An arginine on a β-strand stands out at this site, where it meets both acidic and aromatic side chains of the starting nanobody. The target is an OmpR/PhoB-type domain-containing protein from Actinomycetes. Every structure and binding outcome described here is a computational prediction, not a measurement.

Target sequence: MRRANGLGSSPQVIALCTLRIDGKAREVRLRDQVVAVTSKEFELLYTLAANPETVVSRKELMAKIWGDNWAQTSRTIDTHVSSLRAKLGSPTWIVTVRGVGYRIGLAYTKVPEPVGPAPGTPTKSS

Starting nanobody, numbered sequentially along the chain: QVQLVESGGGLAQAGGSLRLSCAASGRTSSIDMIAWFRQPPGKEREFVAAGRWNGDDTYYADSVKGRFTISRDNAKNTVYLQMNSLKPEDTAVYYCAAYAYIDYSRGEEDIYWGQGTQVTVSS

Predicted structure:
């Protein structure tokens, strides 16, 4: 049984700069190299990438990917996000929006500029 | 902490144009992305457009593709939404939002909202 909406009627490949997510082949490529992901990691990444404009709550991700029968805490989501960040080689591919959930990071690979620490980090090189 | 101020809203005729501005201040170096959202009367807030602060990638809701263009002037810390071919269904309060890093090593951000600017499109 499946939820057939607009997903099957549009391109099955999501392209985000150097990241390619193939829904049909269930394959992830970064800079044309296959990234090995588990089935749950794929579902998580695909869910976020399908709506790059949207922050998806932990509750919604749990429901979409794990369903009601596996009602794990949000720690299960966070563990999979941590694994994906490591596999994709950057923590900013999947961004945590505090108090809201996760979103897909935008793969702006033009210049990995040092943006500096988050606000309120006054400690500096002496 | 980032502060955002929208401007440029107002009344337009169907088929007309408006340009919204979102001026950012505070810790703007931490901004990853600026997005425009809108809340039509009696409806939930919905995504309109987004652009990366330090890159060229842009994203649009299907309902505005080809009509709206997001752009930025980093020297002025300002993001623009050029709205062409306006339709009555574009009537909404438009908000800009900034996704700004609070911890790069953990991929962690907060979201900051502007006050909103009203856009009304008459037929």
């Amino acid at each position: 049984m499946r939820r057939a909406n607009g997903l099957g009627s549009s391109p099955q490949v999501i392209a985000l700069c150097t990241l390619r997510i193939d829904g049909k082949a269930r394959e992830v490529r970064l800079r044309d190299q296959v990234v090995a992901v588990t089935s749950k990691e794929f579902e998580l990444l695909y869910t976020l990438a399908a709506n790059p404009e949207t922050v998806v709550s932990r509750k919604e991700l749990m429901a979409k990917i794990w369903g009601d029968n596996w009602a794990q805490t949000s720690r299960t989501i966070d563990t999979h996000v941590s694994s994906l960040r490591a596999k994709l080689g950057s923590p900013t591919w999947i961004v945590t929006v505090r108090g809201v959930g996760y979103r897909i990071g935008l793969a702006y690979t033009k210049v990995p500029e040092p943006v500096g620490p988050a606000p309120g980090t006054p400690t500096k090189s002496s | 902490q980032v502060q955002l101020v929208e401007s440029g809203g107002g009344l337009a005729q169907a088929g007309g144009s408006l340009r919204l501005s979102c001026a950012a201040s505070g810790r703007t170096s931490s901004i990853d992305m600026i997005a425009w959202f809108r809340q039509p009367p009696g409806k939930e807030r919905e995504f309109v457009a987004a652009g990366r602060w330090n890159g060229d990638d842009t994203y649009y809701a299907d309902s505005v593709k080809g009509r709206f263009t997001i752009s930025r002037d980093n020297a002025k810390n300002t993001v623009y939404l050029q709205m062409n071919s306006l339709k009555p269904e574009d009537t909404a309060v438009y908000y800009c939002a900034a996704y700004a890093y609070i911890d790069y090593s953990r991929g962690e951000e907060d979201i900051y909202w502007g006050q909103g600017t009203q856009v009304t499109v008459s037929s």

That arginine, target R103, forms salt bridges with binder D32 and E109 and lies against binder Y99. CDR3 runs alongside target T96 to R98, making backbone hydrogen bonds, while CDR2 covers target L106 and its neighbours.

## Step 1: S29->F

S29->F in CDR1 is predicted to impair binding severely. The serine only grazes target V115, yet with phenylalanine the nanobody has no reliable placement. So faint a contact does not explain the loss.

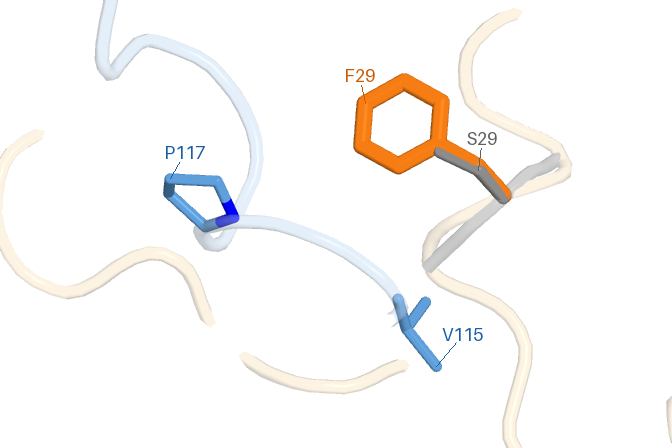
S29->F overlaid on the earlier pose, with the old side chain gray, the new one orange, and target V115 and P117 blue. These views use one predicted model apiece and draw its polar contacts as dashes; the text goes by what most predictions agree on, which may be fewer bonds.

## Step 2: E108->N

With E108->N in CDR3, predicted binding is greatly reduced. The glutamate rests against target T96, between binder residues that pair with the target backbone. The variant finds no convincing pose, perhaps because the shorter, neutral asparagine supports this stretch less well.

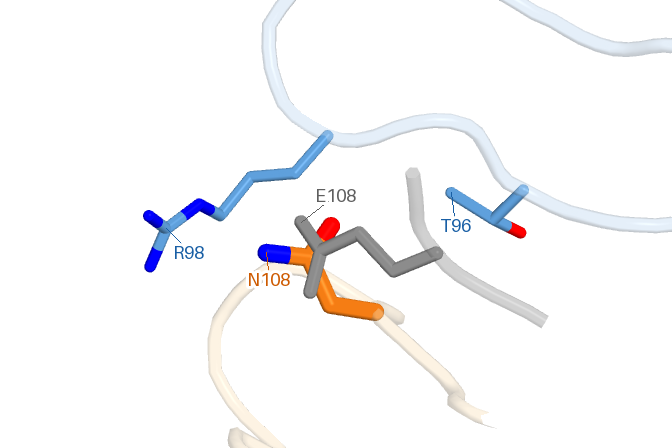
E108->N beside target T96 and R98.

## Step 3: E109->Q

E109->Q in CDR3 is predicted to improve binding, and this variant becomes the incumbent. Glutamine keeps the packing against target V95 and the backbone hydrogen bonds with T96 and R98, but trades the salt bridge to R103 for a hydrogen bond. The pose shifts, bringing binder Y104 against target Y108. A negative charge thus seems unnecessary here, though the gain may owe as much to the new pose as to the amide.

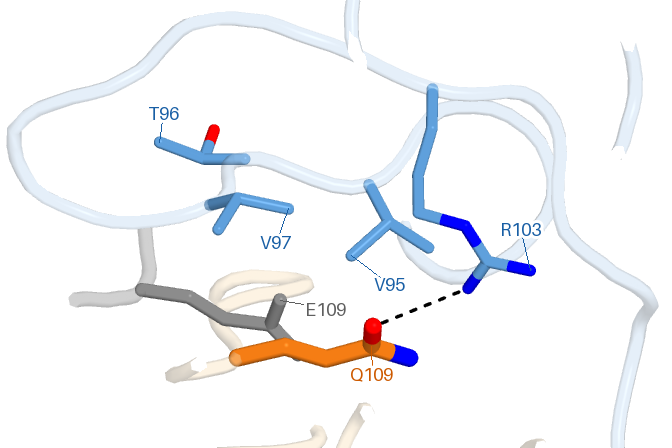
E109->Q with target V95, T96, V97 and R103.

## Step 4: R52->S

R52->S in CDR2 is predicted to destabilize the complex badly. In the incumbent, this arginine lies across target G105 and L106, close to the like charge of R103. Serine removes that repulsion, but no dependable pose remains, probably because it is too small to cover the surface.

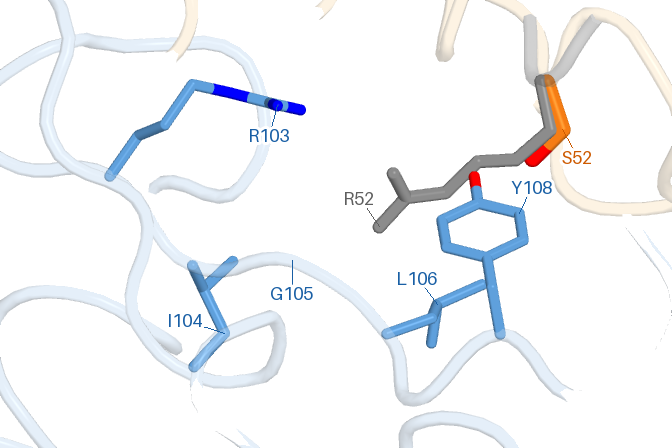
R52->S overlaid on the earlier pose, near target R103, G105 and L106.

## Step 5: Y101->D

The modelled interface deteriorates sharply with Y101->D in CDR3. The tyrosine sits against target T92, V95 and Y108, whereas the variant cannot be placed with confidence. A short, charged side chain is presumably a poor substitute for a ring on this fairly nonpolar patch.

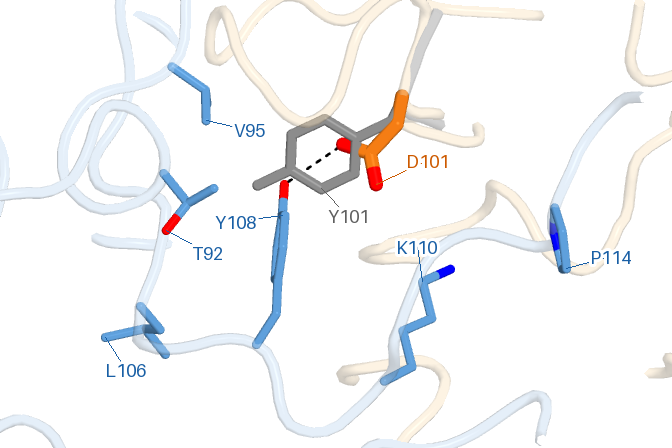
Y101->D among target T92, V95, L106 and Y108.

## Step 6: R52->H

Predicted binding is essentially unchanged by R52->H in CDR2, so the incumbent keeps its arginine. Histidine still touches target L106, giving up both the G105 contact and the charge conflict with R103. Set beside serine, this suggests that the position needs bulk more than positive charge.

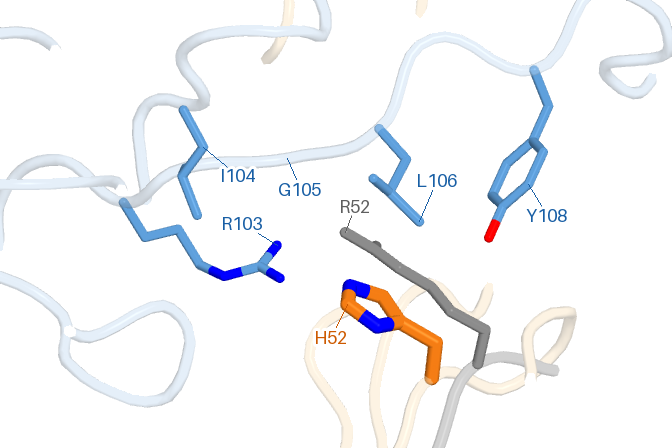
R52->H near target R103, G105 and L106.

## Step 7: Q109->L

Q109->L in CDR3 is predicted to diminish binding greatly. Glutamine contacts target V95, pairs with the backbone of T96 and R98, and hydrogen-bonds to R103; leucine yields no credible pose. Glutamate and glutamine can both accept a hydrogen bond from arginine, so the missing polar tip is the likely cause.

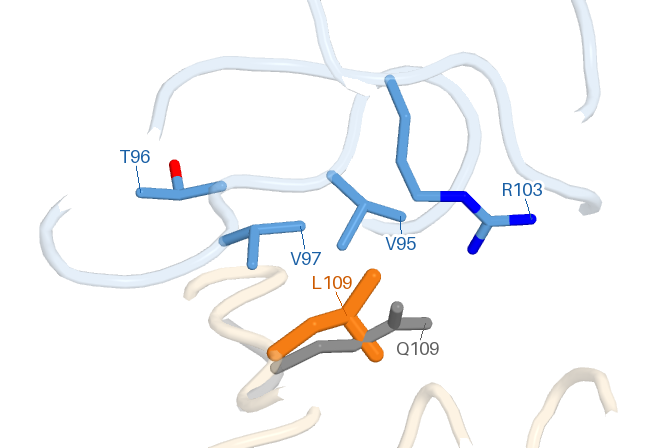
Q109->L overlaid on the earlier pose, with target V95, T96, V97 and R103.

## Step 8: Y99->T

After Y99->T in CDR3, predicted binding is much reduced. The tyrosine leans on target V55 and R103 and hydrogen-bonds to the backbone of E53. Threonine also has a hydroxyl but probably lacks the reach, and the nanobody's position becomes uncertain.

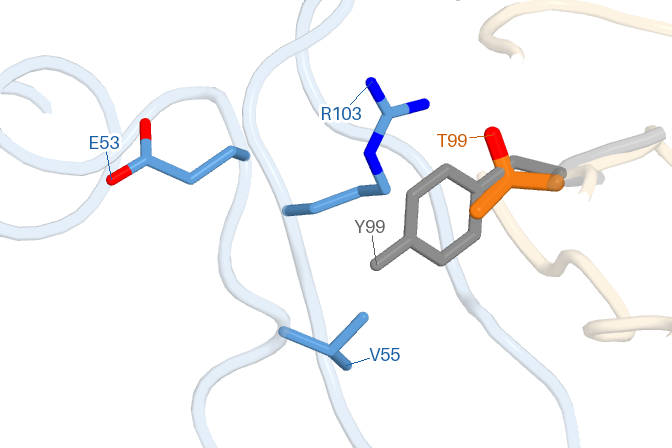
Y99->T overlaid on the earlier pose, facing target E53, V55 and R103.

## Step 9: Y59->N

Y59->N in CDR2 is predicted to impair binding heavily. The tyrosine lies against target P52, and with asparagine no clear pose emerges. Aromatic rings pack well on proline, which a small amide may be unable to match.

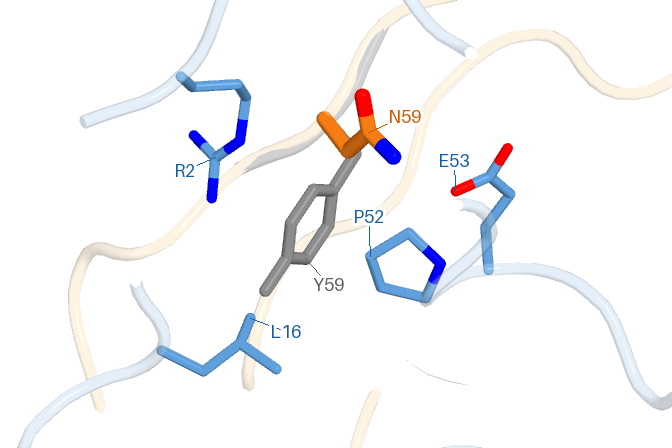
Y59->N overlaid on the earlier pose, by target L16, P52 and E53.

## Step 10: G107->E

With G107->E in CDR3, the modelled interface deteriorates, though less drastically. Glutamate preserves the glycine's backbone hydrogen bond with target T96 and adds packing against P91. The pose shifts: binder M33 and E108 gain contact with target E53 and R98, respectively, while binder Y101 and Y104 lose target T92 and Y108. Those aromatic contacts may be worth more than their replacements.

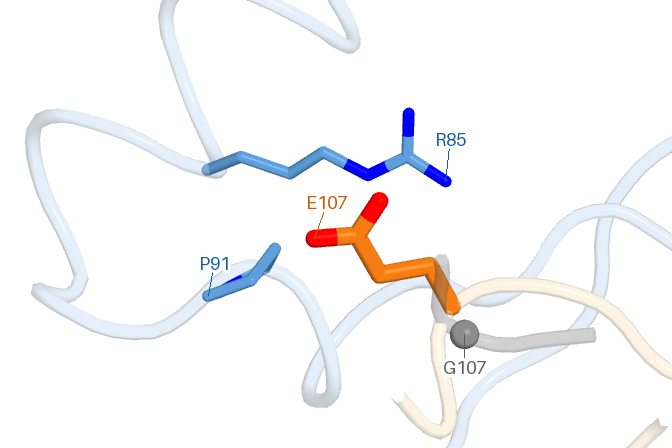
G107->E next to target R85 and P91.

## Step 11: D32->P

D32->P in CDR1 is predicted to destabilize the complex severely. The aspartate makes a salt bridge with target R103 and a hydrogen bond to Y108. Proline's side chain can make neither and may also distort the loop, which could explain why the variant has no reliable pose.

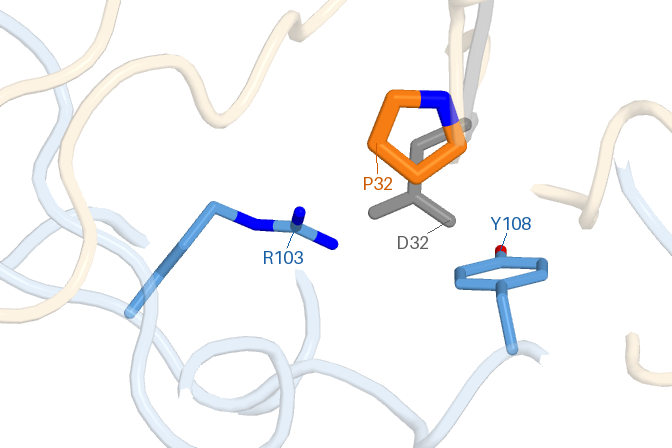
D32->P overlaid on the earlier pose, with target R103 and Y108.

## Step 12: D57->L

D57->L in CDR2 is predicted to boost binding, and it joins Q109 in the incumbent. The aspartate only brushes target R2 and L106, and leucine is just as lightly in touch with C17 and L106. A nonpolar side chain may suit this rim better, but such weak contacts do not establish the reason.

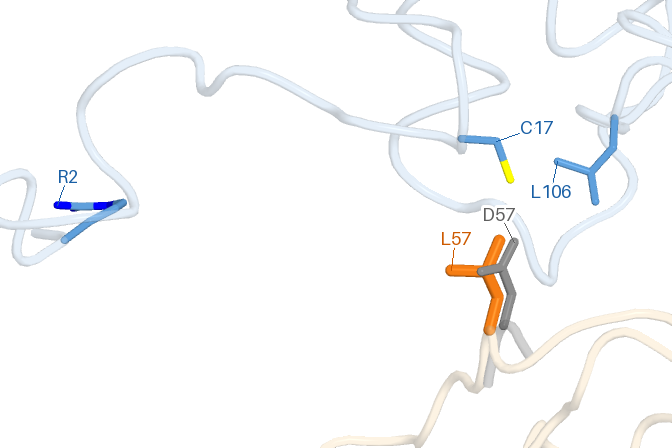
D57->L near target R2, C17 and L106.

## Step 13: R106->E

Predicted binding is sharply reduced by R106->E in CDR3. The binder's arginine hydrogen-bonds to target R85 through backbone, which in principle glutamate could preserve, yet the variant has no trustworthy placement. The contact alone does not explain this; charge reversal might unsettle a loop that already carries E108 and D110.

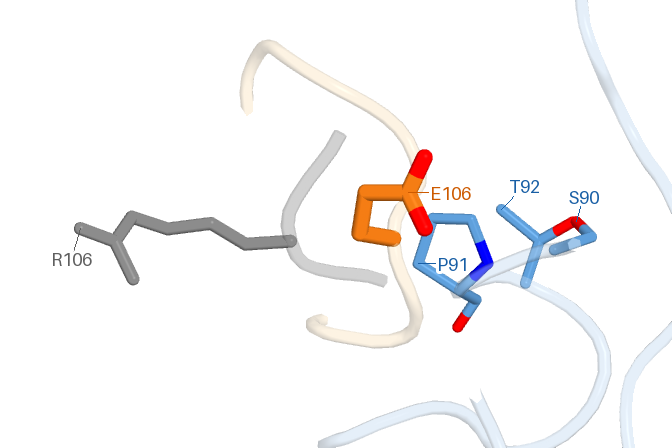
R106->E overlaid on the earlier pose, beside target S90, P91 and T92.

## Step 14: A50->V

The modelled interface deteriorates greatly with A50->V in CDR2. Alanine has no persistent contact with the target, so no lost interaction accounts for the variant's uncertain pose. The branched valine may crowd neighbouring binder residues.

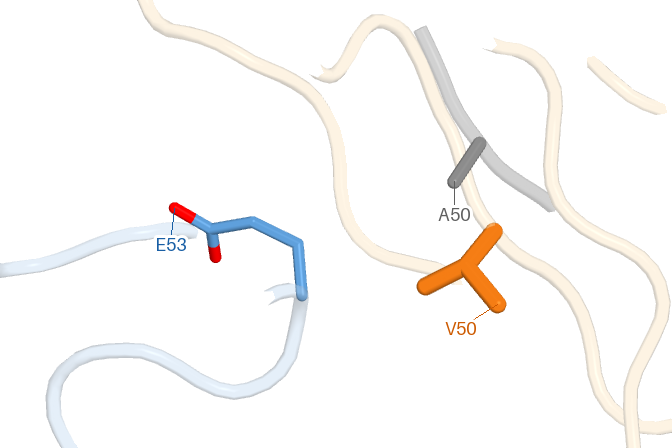
A50->V with target E53.

## Step 15: Y101->D

Y101->D, now made with L57 present, is again predicted to diminish binding greatly. The CDR3 ring still rests on target T92, V95 and Y108 in the incumbent, and aspartate again leaves no convincing pose, supporting the reading that this packing matters.

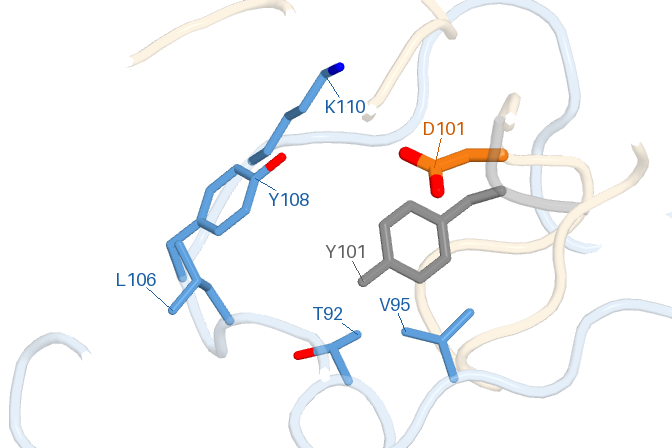
Y101->D near target T92, V95, Y108 and K110.

## Step 16: Y99->R

Y99->R in CDR3 is predicted to impair binding severely. The tyrosine lies against target V55 and R103, and with arginine the complex is poorly defined. Repulsion from R103 may contribute, but neutral threonine also fares badly, which points to loss of the ring as the shared cause.

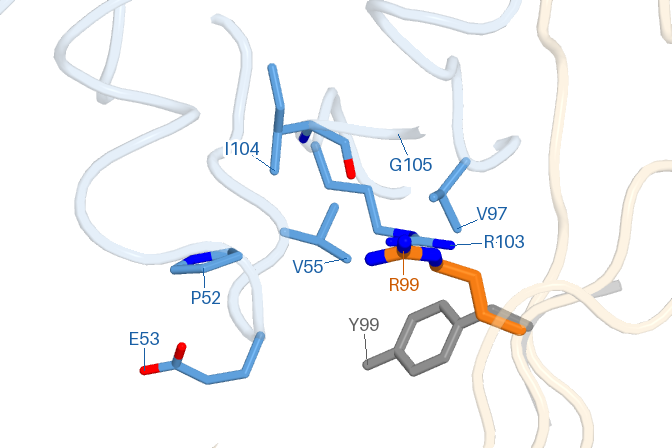
Y99->R overlaid on the earlier pose, among target E53, V55, V97 and R103.

## The final design and what the target favors

The best design carries E109->Q and D57->L. Its predicted binding is greatly improved over the start, and its interface is modelled with moderate confidence.

Final sequence: QVQLVESGGGLAQAGGSLRLSCAASGRTSSIDMIAWFRQPPGKEREFVAAGRWNGDLTYYADSVKGRFTISRDNAKNTVYLQMNSLKPEDTAVYYCAAYAYIDYSRGEQDIYWGQGTQVTVSS

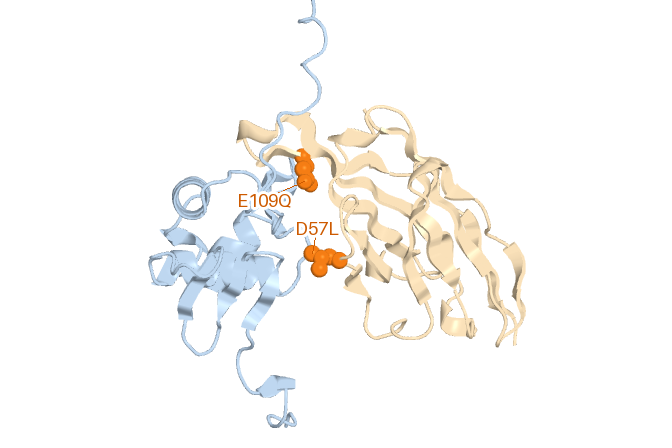
The final complex, with the target pale blue, the binder pale orange, and the changed side chains L57 and Q109 as orange spheres.

The predictions favor a CDR3 that pairs with the backbone of target T96 and R98, with glycine at binder position 107 and glutamine at 109. Target R103 appears to want polar partners, supplied by the charge of binder D32 and the neutral amide of Q109. Binder D110 forms a salt bridge with target R98, and binder I102 and I111 rest on R98 and V97, though these positions are untested.

Around this core, the models favor aromatic rings: binder Y59 on target P52, Y99 on V55 and R103, and Y101 on T92, V95 and Y108. Binder Y104, also untested, covers target Y108 and P112. Binder position 52 seems to need enough bulk to reach target L106, whether from arginine or histidine, and leucine is preferred to aspartate at 57.

The predictions argue against small or charged replacements for the tested tyrosines, leucine at 109, proline at 32, serine at 52, glutamate at 106 or 107, and asparagine at 108. They also disfavor the larger residues tried at binder positions 29 and 50, so little contact with the target does not mean that a position is free to change.